# Reading a nanobody interface, side chain by side chain

The target, phosphopantetheine adenylyltransferase from Sphaerochaeta: MKPSYNVAMLPGSFDPPTNGHIDIIERSAILYNKLFVVVADNVQKNCIFTAEERKHMLEQILSGHKNIEVVSYRGLVVEFARENGIGVMIRGVRALVDFGYEFELAMTNKQLNESLEVLFMPTSPKYFQLRSSAIKEMAAYGADISPMVPPLVVQMMGNRVKLLTQ

The starting binder, a nanobody: QVQLQESGGGLVQAGGSLRLSCAASGSIVSENNMTWYRQAPGKQREWVATMNNKGAKSYASSVEGRFTLSRDNAKNTVYLQMNSLKPEDTAVYYCNLFRKGKNYWGQGTQVTVSS

Folding the sequences together gives this model.
């Protein structure tokens, strides 16, 4: 399928989705005719939520945006882009050390799909320090995560933490 | 304080239908994410369906196409219409709501699907 540069994808684990993720997703959706939010379905990764649960959280949170489609995908994201005619991949960047890694990954992805452009979007300053791993750790110690994640995520984290300790 | 009351459970043959209700005290169904969970004996509680405050609905893949959420904001009640029931749907069904930093649960209602 010919790539469209009016169609973008934004891949991630989203375990859980954070306010930082939602900010980048919504800013990206303004720039493109269609945005695929791609939940990585990697059975080897130690996620607190299943890919189905993460996809459904994002669908619920983003339900007001008609040009966003949330999907789960197992495999290389460059193949998803090829299969769906996607010309742009968006990656959020929080810090300089993240950029080094993201740059190397972009080089690898370009070798696998020469038509796919990788664009970097800096995190909004108010979400600079938000990381899913930190949020999971804070929740495990009973800290209030509500400033960092959408309300549905607080709800489901609270239910998931109780399930893990029972 | 929010109180949730599930009703509508019972015994039904496979292929049958039930409608569960979750009535909330206070007027908050339209302002919050309303979620159904279920728990079969000896299993972990599992997510079934969510309706957000904008009315958008999401379902677990095991029930999609068979279960339908609706709400009546005047009655502060969410409904789960369960069609084409299977024995594996047998569980206690719980209504869940998150408000002002707290998760609220109903007492649960038993659904038993016989073959």
């Amino acid at each position: 399928m010919k790539p469209s540069y009016n169609v973008a994808m934004l891949p991630g684990s989203f375990d859980p989705p954070t306010n930082g993720h939602i900010d980048i997703i919504e800013r990206s959706a303004i720039l493109y005719n269609k945005l695929f939010v791609v939940v990585a379905d990697n059975v080897q990764k130690n996620c607190i939520f299943t890919a189905e649960e993460r996809k459904h959280m994002l669908e619920q949170i983003l339900s007001g945006h008609k040009n966003i489609e949330v999907v789960s995908y197992r495999g290389l994201v460059v193949e998803f882009a090829r299969e769906n005619g996607i010309g742009v991949m968006i990656r959020g960047v929080r810090a300089l050390v993240d950029f080094g890694y993201e740059f190397e990954l972009a080089m690898t992805n370009k070798q696998l799909n020469e038509s796919l452009e990788v664009l970097f979007m800096p995190t909004s300053p108010k979400y600079f320090q938000l990381r899913s791993s930190a949020i999971k750790e804070m929740a495990a110690y009973g800290a209030d995560i509500s400033p960092m994640v959408p309300p549905l995520v607080v709800q489901m984290m609270g239910n998931r933490v109780k399930l893990l300790t029972q | 304080q929010v109180q949730l009351q599930e009703s509508g459970g019972g015994l039904v043959q496979a292929g049958g239908s039930l409608r569960l209700s979750c009535a909330a005290s206070g007027s908050i169904v339209s302002e919050n994410n309303m979620t159904w969970y279920r728990q079969a004996p000896g299993k972990q509680r599992e997510w079934v369906a969510t309706m957000n405050n904008k009315g958008a609905k999401s379902y677990a893949s095991s029930v999609e196409g068979r279960f339908t959420l609706s709400r009546d904001n005047a009655k502060n009640t969410v409904y789960l219409q369960m069609n084409s029931l299977k024995p594996e749907d047998t569980a206690v069904y719980y209504c869940n709501l998150f408000r002002k930093g707290k998760n609220y649960w109903g007492q649960g209602t038993q659904v038993t699907v016989s073959s």

The site is mostly helical and has two main parts. One runs from target Glu52 through His56 and Gln60 to Ser63, and meets the nanobody's CDR2 loop and neighbouring framework. The other includes target Leu152, Val154, Gln155 and Asn159, and meets CDR1, CDR3 and more framework. Numbering is sequential along each chain, with no antibody scheme applied.

All structures and outcomes here are computed, with each effect inferred by comparing modelled interfaces, and none is measured. Each design makes replacements in the incumbent, the best nanobody so far, and is judged against it.

## The CDR loops and the patch around Val154

What is the expected outcome of Asn33→Asp + Asn52→Arg + Phe98→Tyr?

Prediction: Likely impaired, so the starting nanobody stays. In that binder, CDR1's Asn33 rests against target Leu152, CDR2's Asn52 hydrogen-bonds to target Gln60 and Ser63, and CDR3's Phe98 lies against target Val154 and Gln155. The variant cannot be placed reliably. New charges or the added hydroxyl could disturb these contacts, but their effects cannot be separated.

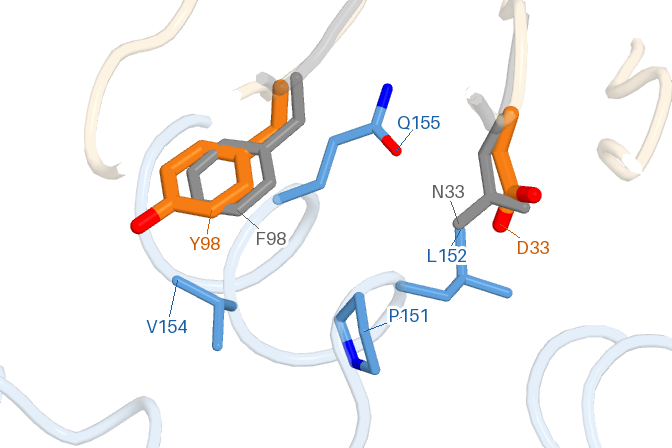
Phe98→Tyr and Asn33→Asp laid onto the earlier pose near target Leu152, Val154 and Gln155, with old side chains gray, new ones orange and target residues blue. Dashes in these pictures mark polar contacts in a single prediction; some don't hold up in repeat predictions, and the text doesn't count them.

What verdict does Phe98→Leu get?

Prediction: Favourable; binding goes up, and Leu98 joins the incumbent. This CDR3 position keeps its contacts with target Val154 and Gln155 and now reaches Pro151 too. A smaller, branched hydrocarbon probably fits this largely nonpolar patch more closely than a flat ring.

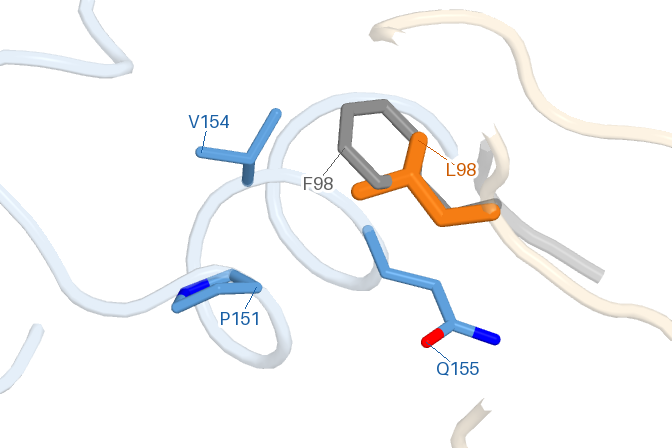
Phe98→Leu beside target Pro151, Val154 and Gln155.

## Around His56, Gln60 and Gln155

Following Thr50→Ser + Ala56→Thr + Asn96→Asp, how does the binder compare?

Prediction: It binds worse, and the incumbent stands. In CDR2, Ser50 keeps the hydrogen bond to target His56 but loses threonine's packing against His56 and Gln60, while Thr56 adds a contact with target Ser63. In CDR3, Asp96 touches target Gln155 and bonds to it through the backbone, where Asn96 used its side chain. Binder Asn33 also leaves target Leu152, and Asn52 loses a bond to target Gln60. No single replacement can be blamed.

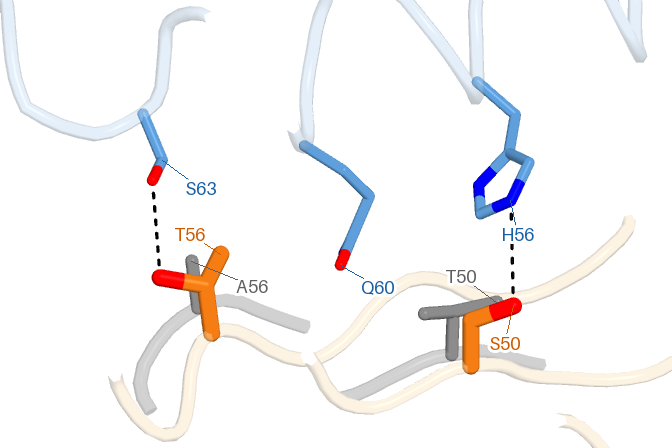
Thr50→Ser and Ala56→Thr with target His56, Gln60 and Ser63.

Does Gly101→Asn strengthen or weaken the complex?

Prediction: Weakens it greatly, so Gly101 stays. This CDR3 glycine has no steady contact with the target, yet the variant has no dependable docking position. Contacts do not explain the result. Glycine allows unusual backbone angles, so a change in loop shape is one possibility.

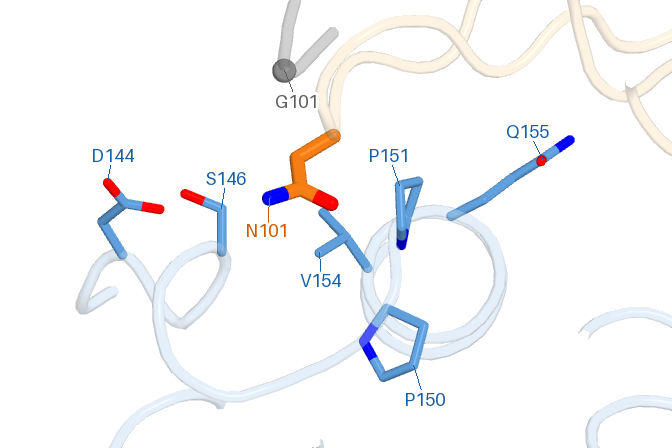
Gly101→Asn laid onto the earlier pose near target Asp144, Ser146 and Pro151.

What should we expect from Thr50→Leu?

Prediction: Likely much impaired, and the incumbent holds. CDR2's Thr50 hydrogen-bonds to target His56 and fits against both His56 and Gln60. With leucine, the modelled arrangement becomes uncertain. Losing the hydroxyl and adding bulk are both plausible causes.

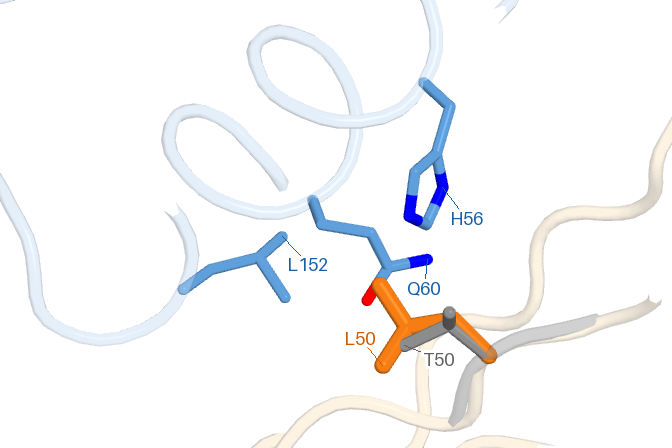
Thr50→Leu laid onto the earlier pose beside target His56 and Gln60.

What is the verdict on Asn96→Gln?

Prediction: Strongly unfavourable; binding drops, and Asn96 stays. This CDR3 asparagine hydrogen-bonds to target Gln155. Glutamine offers the same amide one carbon farther out, but yields no trustworthy complex. The position appears sensitive to reach as well as chemistry.

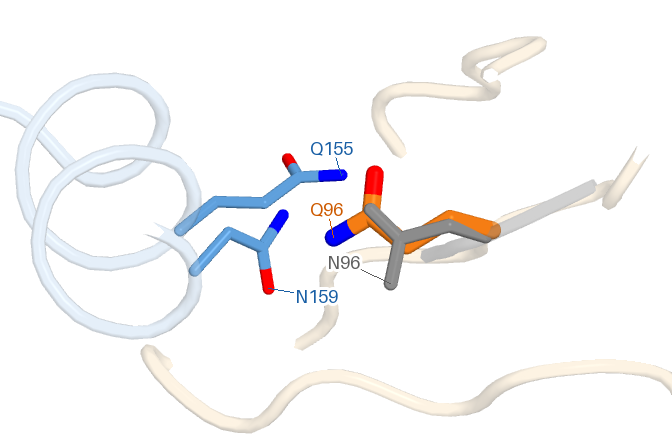
Asn96→Gln laid onto the earlier pose near target Gln155 and Asn159.

## CDR2 beside Ser63

After Ala56→Val, how does the binder compare with the incumbent?

Prediction: It binds better, and Val56 is carried forward. The backbone at this CDR2 position still hydrogen-bonds to target Gln60, and the larger side chain now meets target Ser63. Valine seems to cover surface that alanine is too short to reach.

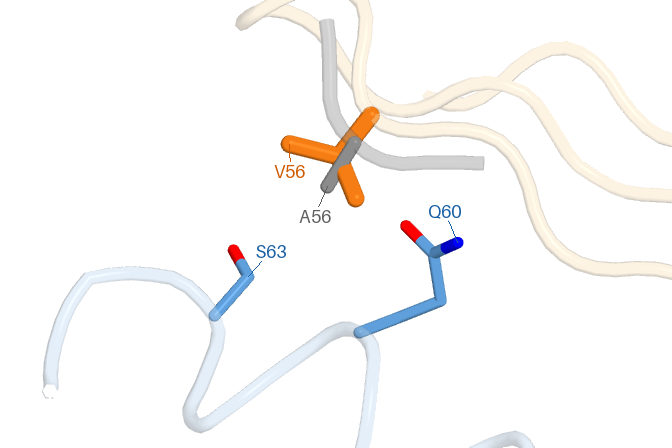
Ala56→Val next to target Gln60 and Ser63.

Does Val56→Pro make the complex stronger or weaker?

Prediction: Much weaker, so Val56 remains. Valine supplies both the backbone bond to target Gln60 and the contact with Ser63, whereas the proline variant has no well-defined placement. Proline lacks a backbone NH and restricts the chain's angles, and either could upset this part of CDR2.

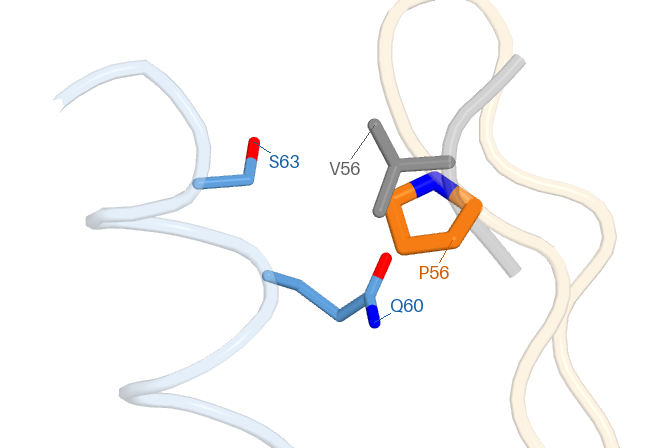
Val56→Pro next to target Gln60 and Ser63.

## The Pro151 patch and the Gln60 face

What outcome is expected for Leu98→Arg?

Prediction: Likely severely impaired, leaving the incumbent in place. CDR3's Leu98 nestles against target Pro151, Val154 and Gln155. With arginine, no convincing docking emerges. A long, charged side chain probably suits this patch poorly, since none of those residues offers an opposite charge.

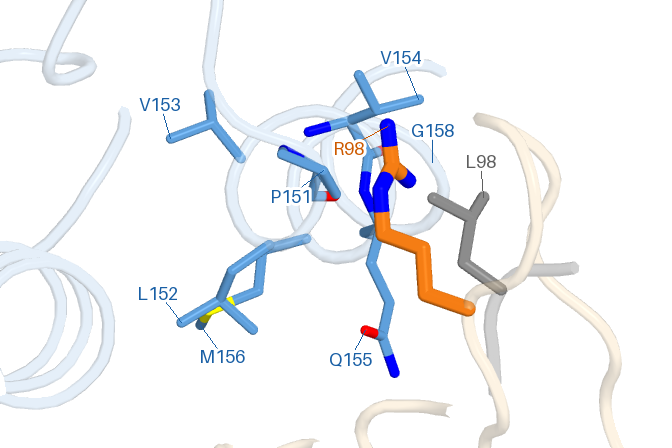
Leu98→Arg laid onto the earlier pose near target Pro151, Val154 and Gln155.

How would you judge Ser58→Thr?

Prediction: Favourable; binding rises, and Thr58 enters the incumbent. Both residues at this CDR2 position hydrogen-bond to target His56 and Gln60 and lie against Gln60. The difference appears nearby, where binder Thr50 gains a bond from its backbone to target Gln60. Threonine's extra methyl may steady the strand while preserving the hydroxyl.

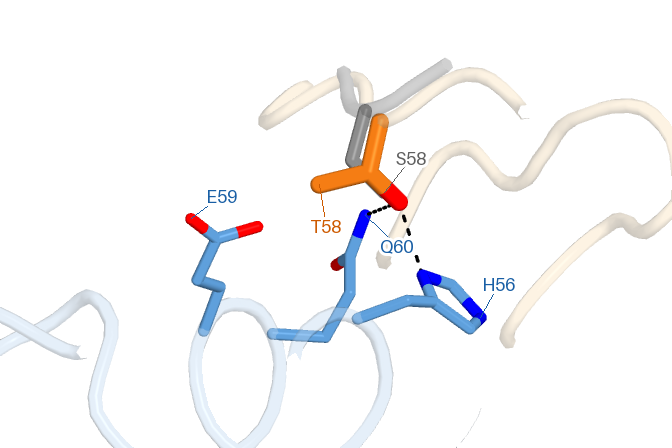
Ser58→Thr with target His56, Glu59 and Gln60.

With Lys57→Ala, how does the binder fare?

Prediction: It binds worse, so Lys57 is kept. Lysine and alanine at this CDR2 position both only graze target Gln60, so direct contacts offer no explanation. Lysine might support the loop's shape, or its charge might complement acidic target residues such as Glu59.

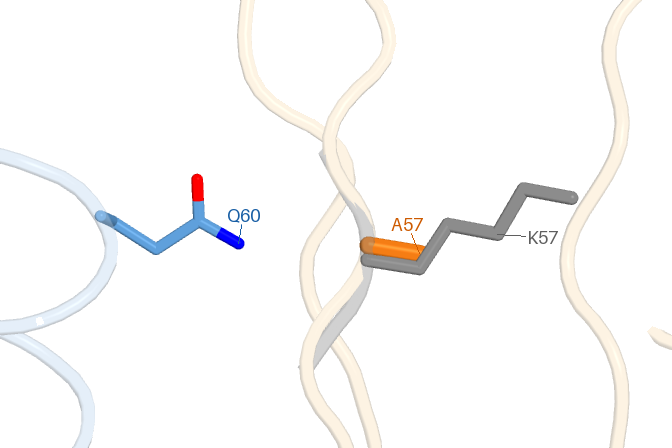
Lys57→Ala near target Gln60.

Is the complex strengthened or weakened by Asn52→Leu?

Prediction: Weakened sharply, and Asn52 stays. This CDR2 residue sits against target Gln60 and hydrogen-bonds to it and to Ser63. Leucine is similar in size but cannot make those side-chain bonds, and its placement on the target is unresolved. The amide probably matters, which also fits the earlier design containing Arg52.

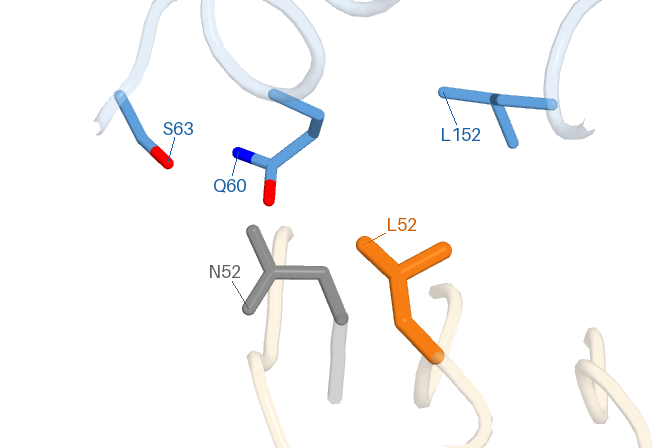
Asn52→Leu near target Gln60, Ser63 and Leu152.

What is the likely result of Thr50→Gln?

Prediction: Heavily impaired, with no change of incumbent. CDR2's Thr50 now bonds to both target His56 and Gln60 while fitting against them. Glutamine can form hydrogen bonds, yet like leucine it gives no reliable complex. Together they suggest that space here is too limited for a longer side chain, polar or not.

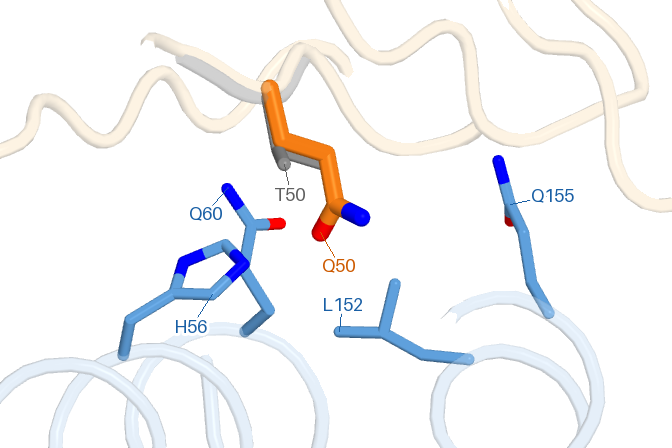
Thr50→Gln laid onto the earlier pose near target His56, Gln60 and Gln155.

## CDR3, CDR2 and the edges of the site

What verdict would you give Leu98→Phe?

Prediction: Strongly unfavourable; binding falls, and Leu98 is retained. Restoring the CDR3 ring keeps contact with target Val154 and Gln155 but gives up Pro151. Binder Asn33 also loses its contact with target Leu152 and its backbone bond to Gln155, and framework Trp47 loses its bond to target His56. The ring may shift how the whole nanobody sits.

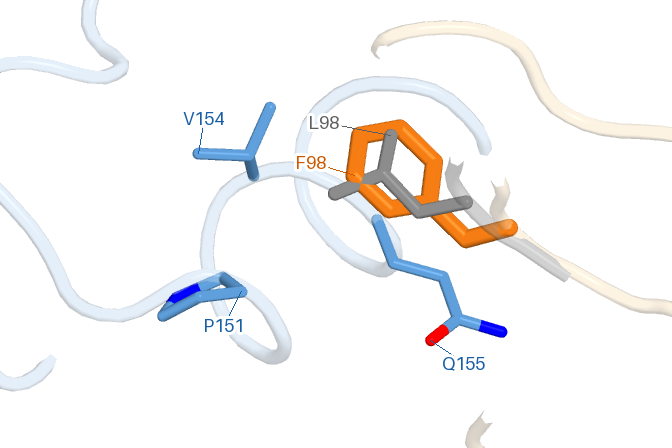
Leu98→Phe beside target Pro151, Val154 and Gln155.

Following Thr58→Ser + Leu98→Phe + Lys102→Glu, how does the binder compare?

Prediction: It binds far worse, and none of these is kept. Ser58 holds target His56 but lets go of Gln60, and Phe98 again misses target Pro151. CDR3 position 102 has no steady target contact with either charge. Binder Asn33 loses its bond to target Gln155, and Trp47 loses its bond to target His56 and its contact with Met156. Phe98 alone gives a large predicted loss, so the charge reversal's effect remains unknown.

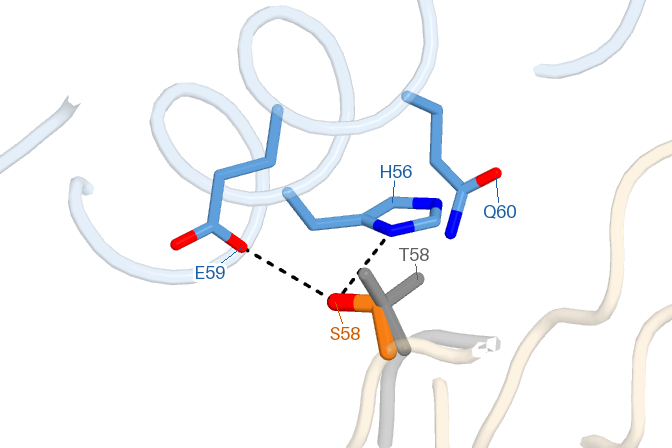
Thr58→Ser with target His56, Glu59 and Gln60.

Does Val56→Thr strengthen or weaken the complex?

Prediction: Does neither, and Val56 stays. Threonine keeps CDR2's backbone bond to target Gln60 and the contact with Ser63, and adds a hydrogen bond to Ser63. That bond may merely replace one with water. The shared branched shape seems to be what counts, making Thr56 an unlikely cause of the earlier setback alongside Ser50 and Asp96.

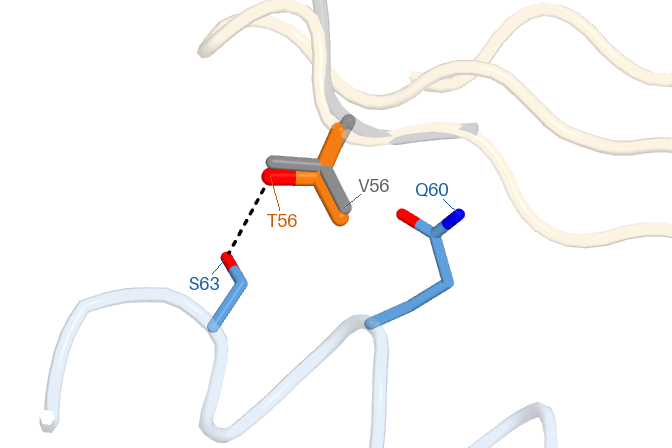
Val56→Thr next to target Gln60 and Ser63.

What is the expected outcome of Ile28→Thr + Tyr59→Trp + Gly101→Asn?

Prediction: Likely improved, and all three enter the incumbent. CDR1 position 28 has no steady target contact before or after, and CDR2 position 59 only brushes target Glu52 with either ring. CDR3's Asn101 now rests against target Ser146 and hydrogen-bonds to it.

That contact is a tempting explanation, but Gly101→Asn alone is predicted to be very damaging in an earlier incumbent, one without Val56 and Thr58. Its effect seems to depend on the surrounding sequence, and the credit here belongs to the combination.

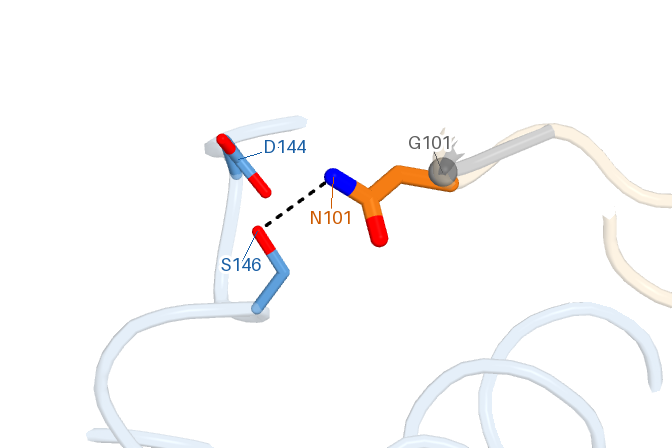
Gly101→Asn near target Asp144 and Ser146.

## The assembled interface

The best design overall carries Ile28→Thr + Ala56→Val + Ser58→Thr + Tyr59→Trp + Phe98→Leu + Gly101→Asn. It is predicted to bind far better than the starting nanobody, and its interface is modelled with confidence.

Its sequence: QVQLQESGGGLVQAGGSLRLSCAASGSTVSENNMTWYRQAPGKQREWVATMNNKGVKTWASSVEGRFTLSRDNAKNTVYLQMNSLKPEDTAVYYCNLLRKNKNYWGQGTQVTVSS

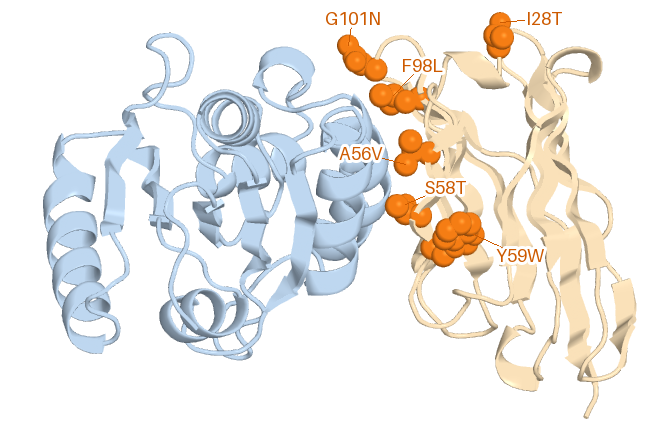
The whole final complex, with the target pale blue, the binder pale orange and side chains that differ from the start as orange spheres.

## What this target wants

Against target His56, Gln60 and Ser63, the predictions favor compact side chains, mostly able to hydrogen-bond: threonine at binder positions 50 and 58, and asparagine at 52. Binder position 56 suits a small branched residue, valine or threonine, with its backbone free to bond to target Gln60. Lysine is preferred to alanine at binder position 57, despite its slight contact.

Against target Pro151, Val154 and Gln155, they favor leucine at binder position 98, with the short amide of Asn96 bonding to Gln155. Binder Asn33, Thr35 and Asn103 also engage Gln155, while framework Tyr37, Trp47, Ser61 and Trp105 extend the modelled interface, though none of these is tested alone. Binder Asn101 can reach target Ser146, but is favored only in combination.

The predictions argue against longer side chains at binder positions 50 and 96, leucine at 52, proline at 56, and phenylalanine or arginine at 98. At the core of this site, they favor modest changes in shape that improve the fit and leave the hydrogen bonds intact.